Side-chain swaps in a nanobody against a MIP18 family-like protein

The starting design is a nanobody modelled with its three binding loops, the CDRs, against a MIP18 family-like domain-containing protein from unclassified Candidatus Omnitrophota. However plausible they seem, all structures and binding effects here are computed, not measured.

The target, possibly a single domain of that protein: MEPERTLEEKIWDALRLCYDYEIPVNIVELGLIYGFKIEELPGGWKSVEVRMTFTSPMCPMGDLIKKDVERRVATVPGVKQVSVVIAFDPPWDPTRMTEAAKLQLGLL

The starting nanobody: QVQLQESGGGLVQAGGSLRLSCVASGRSISGASMVWFRQAPGKERKFVAAIYRGITHYAESVKGRFTISRDNAKNTVHLQMNSLKPEDTAVYYCHSNYIADMERYWGKGTQVTVSS

Computed backbone of the complex, before any changes:
């Protein structure tokens, strides 16, 4: 019997389905997700606030990426509300990429 | 200093084809994600297509009609545009992002006009 994944693990899984259209890796491996917080709502529902960034402050596809995140996290069972906060402090830099992303991009 | 120069734009009738080229100078494109964007009058600049190490990605509105490719020996990226529609009318911009240091460069753009 496989242990059931936690709500937090399910949220991370949903985020891995979102990707940067300029750089073809998912946004978790790219290091765009600074974190998220989960708040309780009436009836056992959850509200999730995702704090994230872009690889550039002037990302021309930022709204599209933000919408993808909102849509994907909202599909997680138990999640009723999703908000996305875009932050550039700290700024993103390439050291935030995982080793897997660096390998996929040919940087290793 | 990297410079990008687009060419191949012009006036074409709906259903026609154009091939855009973007030549980079100053740095090899082999380490870059090469991207085409477009901007219609009065509208925001929008993603069209990207290529990095053979991996391609397309905006839904152009998928199946446009093909991005690159020739590293000529330091050039191409956008083959088939089955053109009036809504494809825009200035097309070449963009490079060198992944190792995230240095980004933009071309000056080339006009594509598709008449009905």
């Amino acid at each position: 019997m496989e242990p059931e994944r936690t709500l937090e693990e399910k949220i991370w899984d949903a985020l891995r389905l979102c990707y940067d259209y300029e750089i073809p890796v998912n946004i978790v491996e790219l290091g765009l997700i600074y974190g998220f917080k989960i708040e309780e709502l009436p009836g056992g529902w959850k509200s999730v606030e995702v704090r994230m960034t872009f690889t550039s402050p002037m990302c021309p596809m930022g709204d599209l990426i933000k919408k993808d995140v909102e849509r994907r996290v909202a599909t997680v069972p138990g999640v009723k509300q999703v908000s996305v906060v875009i932050a550039f402090d700290p700024p993103w830099d390439p050291t935030r990429m995982t080793e897997a992303a660096k390998l996929q991009l040919g940087l290793l | 200093q990297v410079q990008l120069q687009e060419s191949g734009g012009g006036l074409v009738q709906a259903g026609g084809s154009l091939r855009l080229s973007c030549v980079a100078s100053g740095r090899s494109i082999s380490g870059a994600s090469m991207v085409w964007f477009r901007q219609a009058p009065g509208k925001e600049r929008k993603f069209v297509a990207a290529i990095y190490r053979g991996i391609t990605h397309y905006a839904e509105s152009v998928k199946g009609r446009f093909t991005i490719s690159r020739d590293n020996a000529k330091n050039t990226v191409h956008l083959q545009m088939n089955s053109l529609k009036p809504e494809d009318t825009a200035v097309y911009y070449c963009h490079s992002n060198y992944i190792a240091d995230m240095e980004r460069y933009w071309g000056k753009g080339t006009q594509v006009t598709v008449s009905s």

Numbering runs sequentially along each chain, without an antibody scheme. The interface centres on target E22, a loop glutamate. Binder R104 forms a salt bridge with it, H95 hydrogen-bonds to it, N97 rests against it, and S33 hydrogen-bonds to its backbone. Around this centre, binder I99 and M102 cover target I23, binder Y52 and I55 meet target P24, and binder F47 and H57 lie against target Y21. Each mutant is built on and compared with the reference, the best design so far.

Problem: What happens when the binder takes Y52L in CDR2 and R104T in CDR3?

Solution: The predicted effect is negative. In the reference, Y52 touches target P24 and L105 and hydrogen-bonds to the L105 backbone, while R104 pairs with target E22 and hydrogen-bonds to T55. The mutant cannot be placed reliably, so blaming the loss of these polar links is only an inference.

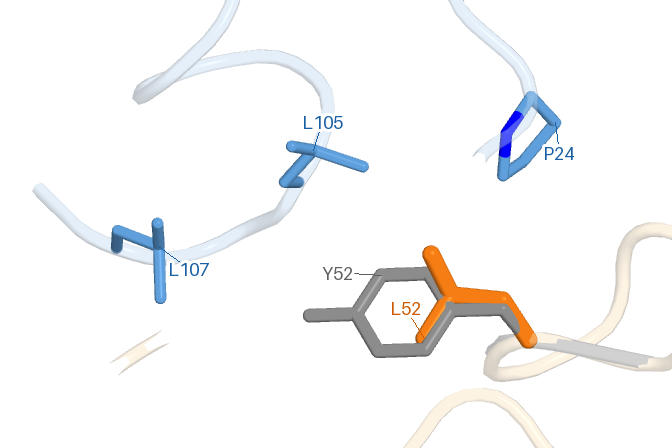
Y52L laid onto the reference pose near target P24, L105 and L107, with the old side chain gray, the new one orange and target residues blue. Dashes in these pictures mark polar contacts in a single prediction; some don't hold up in repeat predictions, and the text doesn't count them.

Problem: How does the binder fare with S33R in CDR1 together with R104E?

Solution: This pair is predicted to diminish binding greatly, and no trustworthy pose emerges. A glutamate at 104 would probably repel target E22, the arginine's former partner. A bulky arginine may also fit poorly where S33 meets that residue's backbone.

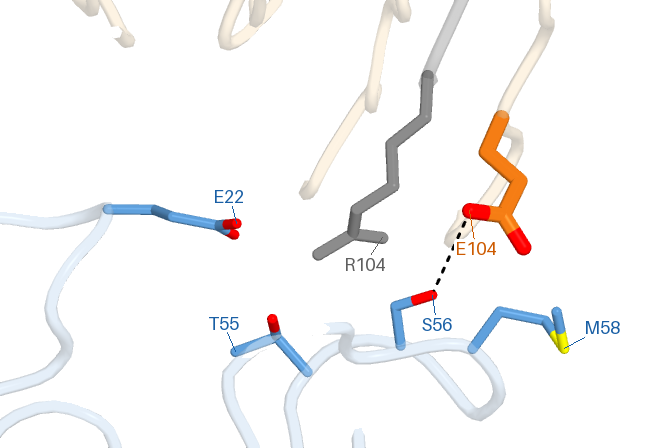
R104E beside target E22, T55, S56 and M58.

Problem: What about V35K in CDR1 with N97I in CDR3?

Solution: The combination is computed to be unfavorable. Binder V35 only grazes target E22, and N97 lies against it. A lysine near a glutamate sounds attractive, but it may lack room. Without a dependable model of the complex, the cause stays open.

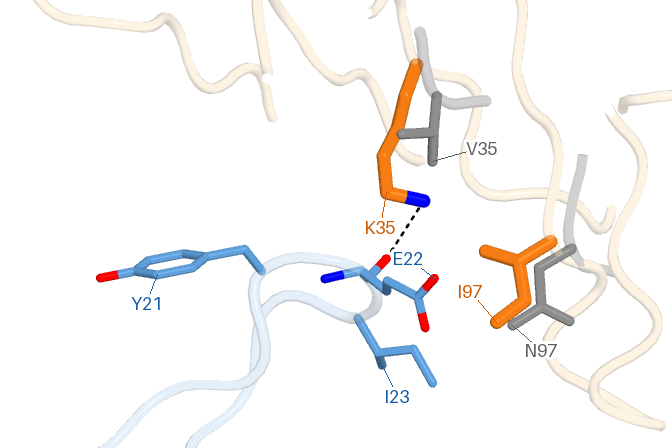
N97I and V35K with target Y21, E22 and I23.

Problem: Does the single swap I99M in CDR3 matter?

Solution: The predicted effect is neutral, and the reference stays. Isoleucine touches target I23 and L107, whereas methionine keeps only I23. Another hydrophobic side chain of similar size apparently serves about as well.

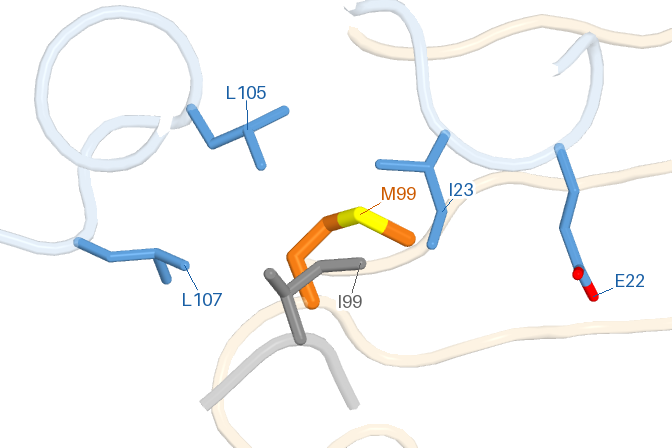
I99M among target E22, I23, L105 and L107.

Problem: What does H57R do in CDR2?

Solution: It is predicted to boost binding, and this mutant becomes the reference. Histidine lies against target Y19 and Y21, and arginine against Y21 alone, so the contacts do not explain the gain. A long, positive side chain may suit this aromatic, acidic loop.

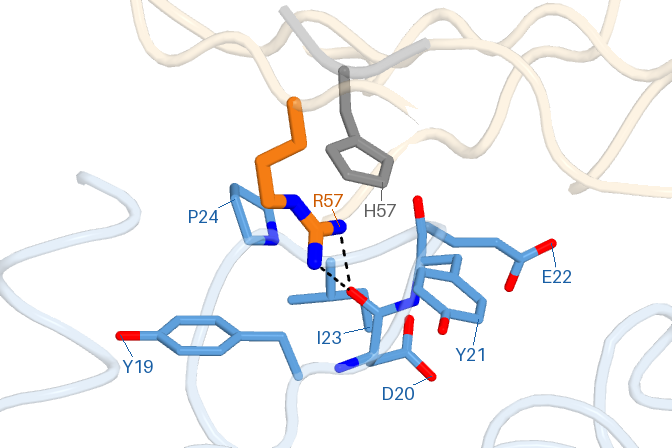
H57R along the target stretch from Y19 to P24.

Problem: With R57 in place, what follows from N97D and I99F?

Solution: The predicted effect is strongly negative. In this reference, binder N97 hydrogen-bonds to target E22, and I99 sits against target I23 and L107. Aspartate would bring like charges together, and phenylalanine might crowd the hydrophobic patch, but the mutant has no reliable pose to test either idea.

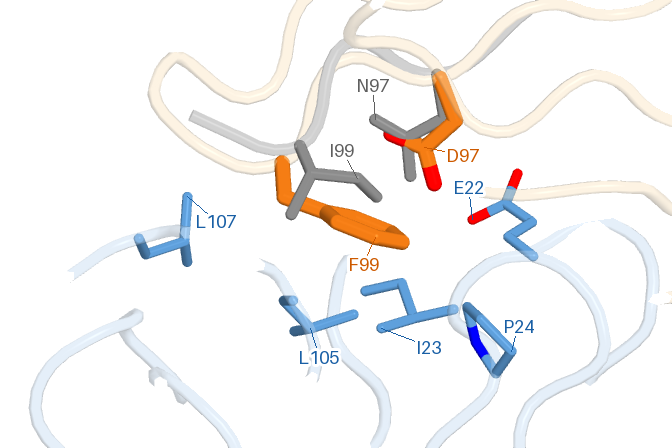
I99F and N97D overlaid on the reference pose, with target E22, I23, P24, L105 and L107.

Problem: Suppose the swaps are V35Q and I99A. What then?

Solution: They are computed to be highly unfavorable, leaving the binder's placement uncertain. Alanine probably cannot span target I23 and L107 as isoleucine does. Glutamine also adds polar bulk where V35 brushes target E22, so either swap could be responsible.

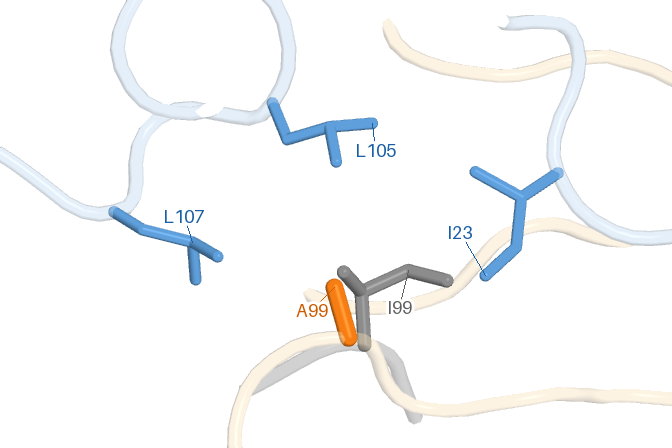
I99A facing target I23, L105 and L107.

Problem: What comes of pairing Y52L with N97V?

Solution: The predicted effect is positive, and both swaps enter the reference. Leucine keeps contact with target P24 and L105 without tyrosine's backbone hydrogen bond, and valine rests on target E22 where asparagine hydrogen-bonded. Binder A50, R53 and I55 gain contacts with target P24, L105 and Q104 respectively, while binder F47 leaves target M61 and R57 leaves target Y21.

Better CDR2 packing may outweigh the lost bonds. Y52L has now appeared in mutants with opposite outcomes, a warning against judging one swap from a pair.

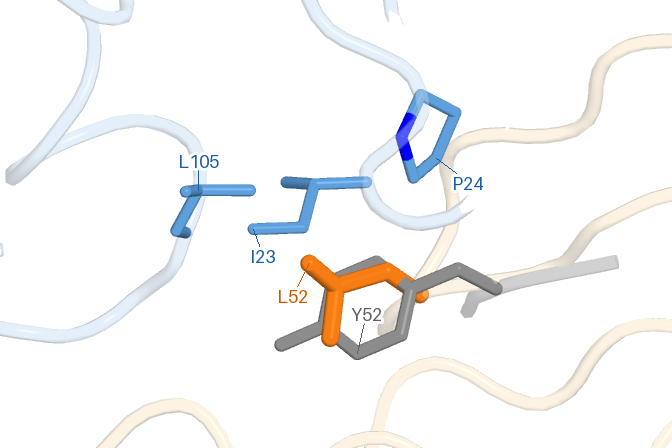
Y52L next to target I23, P24 and L105.

Problem: How does this reference respond to S33G and I99V?

Solution: The pair is predicted to diminish binding. Valine still reaches target I23 and L107, but glycine loses serine's hydrogen bond to the backbone of target E22. That loss is the likelier cause, although the swaps are not tested separately.

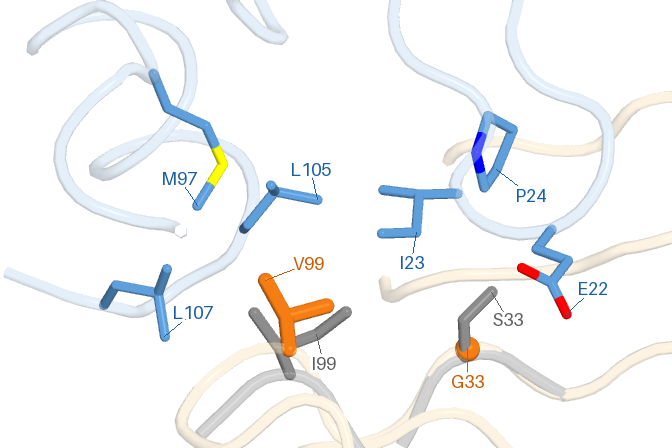
I99V and S33G with target E22, I23, P24, M97, L105 and L107.

Problem: What is the effect of R57E with M102Q?

Solution: It is computed to be unfavorable. Binder R57 by now lies on target Y19 and P24, whereas glutamate hardly reaches P24. Glutamine at 102 keeps methionine's contact with target W92 but gives up I23. A new hydrogen bond from binder R53 to the backbone of target Q104 apparently cannot make up for the thinner packing.

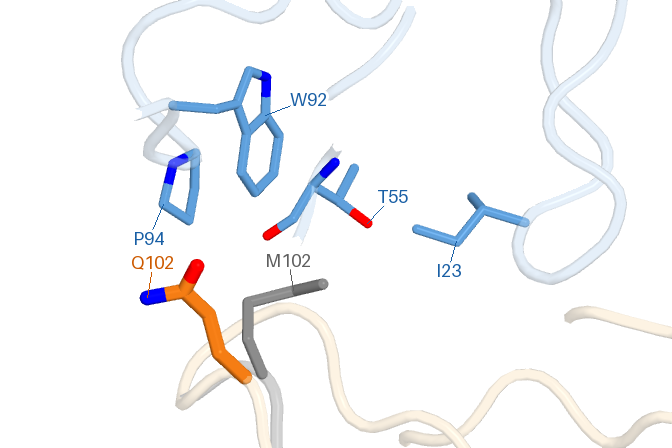
M102Q near target I23, T55, W92 and P94.

Problem: Where do L52A in CDR2 and H95R in CDR3 lead?

Solution: Together they are predicted to boost binding, and both are carried forward. Arginine forms a salt bridge with target E22 where histidine offered a hydrogen bond. Alanine keeps target P24 and releases L105, which binder I99 now picks up. The added charge pairing is an appealing explanation, though its share of the gain is unknown.

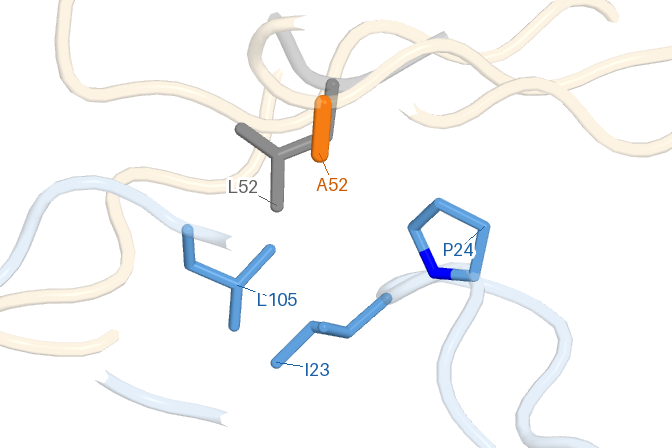
L52A beside target I23, P24 and L105.

Problem: What does A52E do on its own?

Solution: Its predicted effect is strongly negative. Glutamate touches target L105 as well as alanine's partner P24, but binder I99 loses target L107, and R104 no longer nestles against target E22. Placing a charge against nonpolar side chains probably costs more in lost hydration than the extra contact returns.

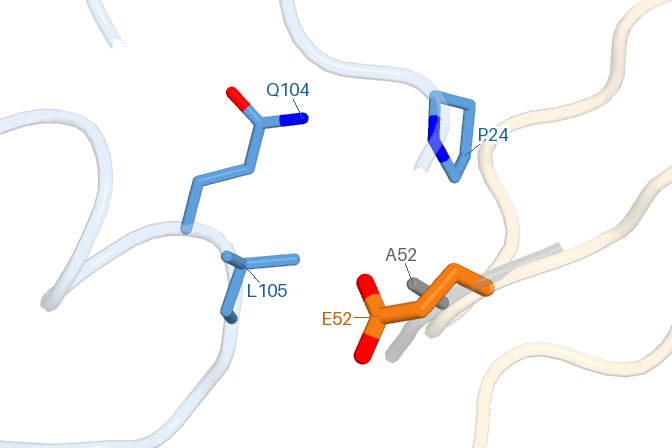
A52E with target P24, Q104 and L105.

Problem: How do I55L and R57F, both in CDR2, play out?

Solution: This mutant is computed to be very unfavorable. Phenylalanine adds target Y21 to arginine's Y19 and P24, but leucine only skims target P24 and Q104, where isoleucine sat closely. Binder R104 loses its salt bridge to target E22, and A50 loses target P24. The framework gains contacts with target P60 and M61, yet binder E44 comes near the like charge of target D63. The binder seems to shift at the expense of its central contacts.

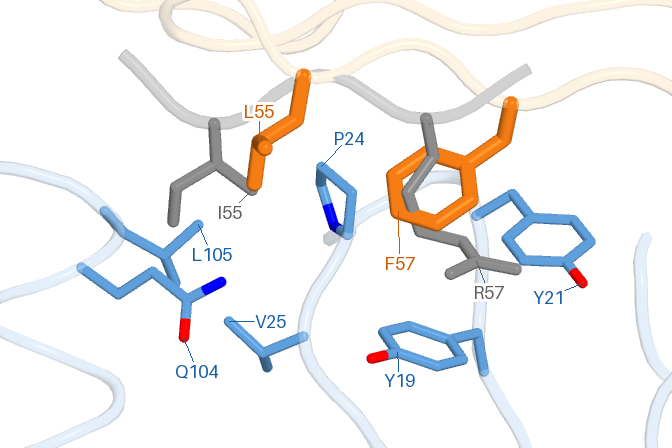
R57F and I55L among target Y19, Y21, P24, V25, Q104 and L105.

Problem: What if R57H restores the original histidine, alongside D101S in CDR3?

Solution: The predicted effect is negative. Histidine touches target Y19 and P24 just as arginine does, and neither residue at binder position 101 has a lasting target contact. The contacts offer no explanation, though the result agrees with the earlier preference for R57.

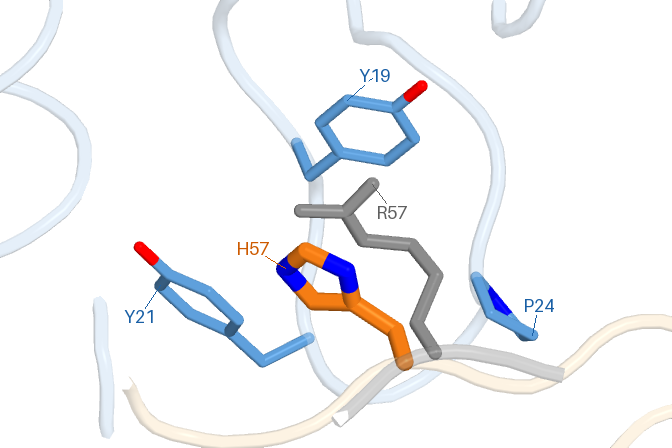
R57H near target Y19, Y21 and P24.

Problem: And if R57F is combined with I51W?

Solution: These swaps are predicted to diminish binding. Tryptophan loses isoleucine's faint touch on target P24, while phenylalanine keeps P24 and trades target Y19 for Y21. The framework again gains target P60 and M61, and binder S33 settles against target E22, but binder V35, A50 and R53 lose target E22, P24 and G106 respectively. Both F57 mutants thus suggest a similar, less suitable seating.

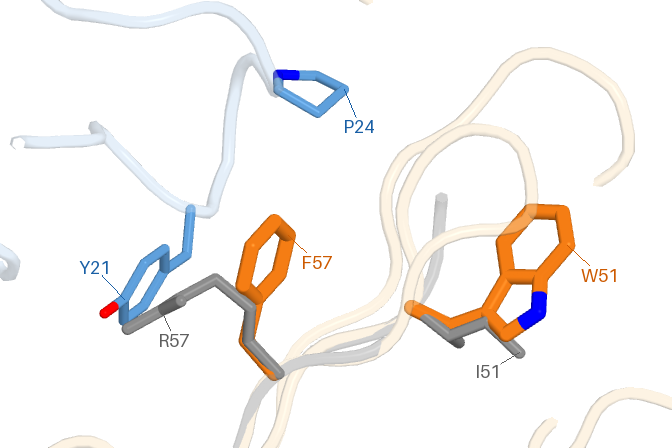
R57F and I51W by target Y21 and P24, with the reference binder laid onto the mutant's pose.

Problem: What do M102S and R104Y do to CDR3?

Solution: The computed result is sharply unfavorable. Serine loses methionine's contacts with target I23 and W92. Tyrosine hydrogen-bonds to the backbone of target T55 and touches S56, but cannot replace arginine's salt bridge to E22. Binder V97 gains target I23, and I99 moves from target L105 and L107 to T55 and W92. The loop appears to rearrange without recovering what it loses.

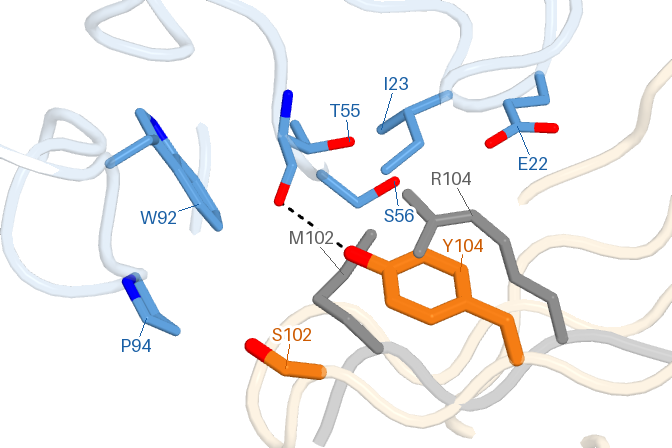
R104Y and M102S with target E22, I23, T55, S56, W92 and P94.

Problem: What does I55L do by itself?

Solution: Predicted binding is essentially unchanged, so the reference keeps I55. Leucine holds the same contacts with target P24 and Q104, and binder M102 gains target P94. The large setback with I55L and R57F therefore probably comes from the phenylalanine or from the combination.

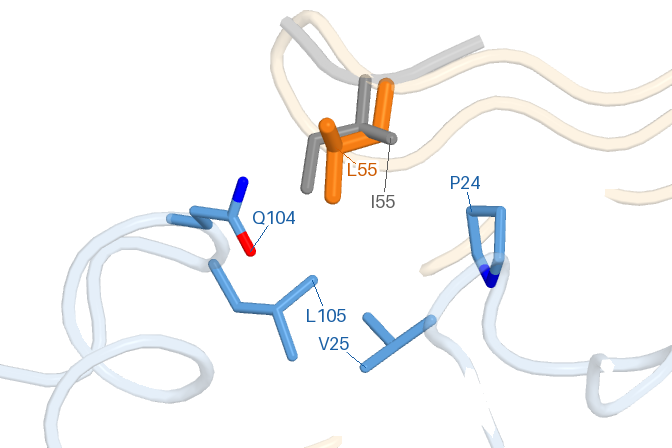
I55L beside target P24, V25, Q104 and L105.

The best design overall carries Y52A, H57R, H95R and N97V, with position 52 reached by way of leucine. It is predicted to bind far better than the start, although confidence in its modelled interface is only moderate.

Its sequence: QVQLQESGGGLVQAGGSLRLSCVASGRSISGASMVWFRQAPGKERKFVAAIARGITRYAESVKGRFTISRDNAKNTVHLQMNSLKPEDTAVYYCRSVYIADMERYWGKGTQVTVSS

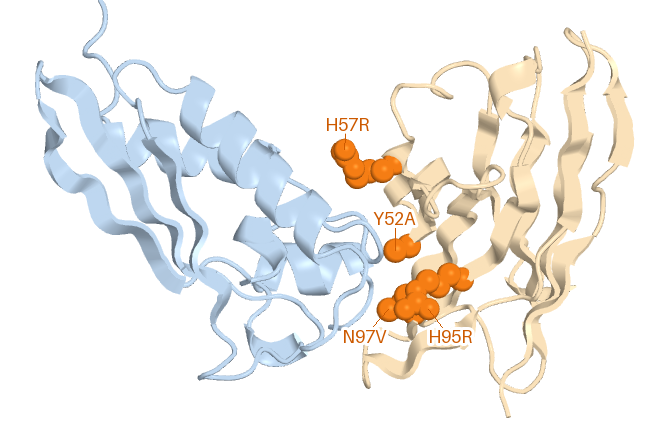
The whole final complex, with the target pale blue, the binder pale orange and the side chains changed by Y52A, H57R, H95R and N97V as orange spheres.

What, then, does this target want? The predictions favor a binder that surrounds target E22, with R95 and R104 supplying salt bridges, S33 holding the backbone and a compact V97 alongside. Every mutant that replaces R104 fares worse, though each carries a second swap. They also favor hydrophobic cover nearby: binder I99 over target I23, L105 and L107, and binder M102 over target I23 and W92. Methionine is tolerated at 99 in the starting design.

In CDR2, the predictions favor uncharged side chains around target P24, with alanine at 52 and either isoleucine or leucine at 55. Arginine at 57, beside target Y19 and P24, is the only improvement demonstrated by a lone swap.

The clearest thing to avoid is glutamate at binder position 52. With less certainty, because the swaps come in pairs, the predictions also disfavor acidic residues at 57, 97 and 104, phenylalanine at 57, long polar side chains at 35, polar ones at 102, and giving up the serine at 33.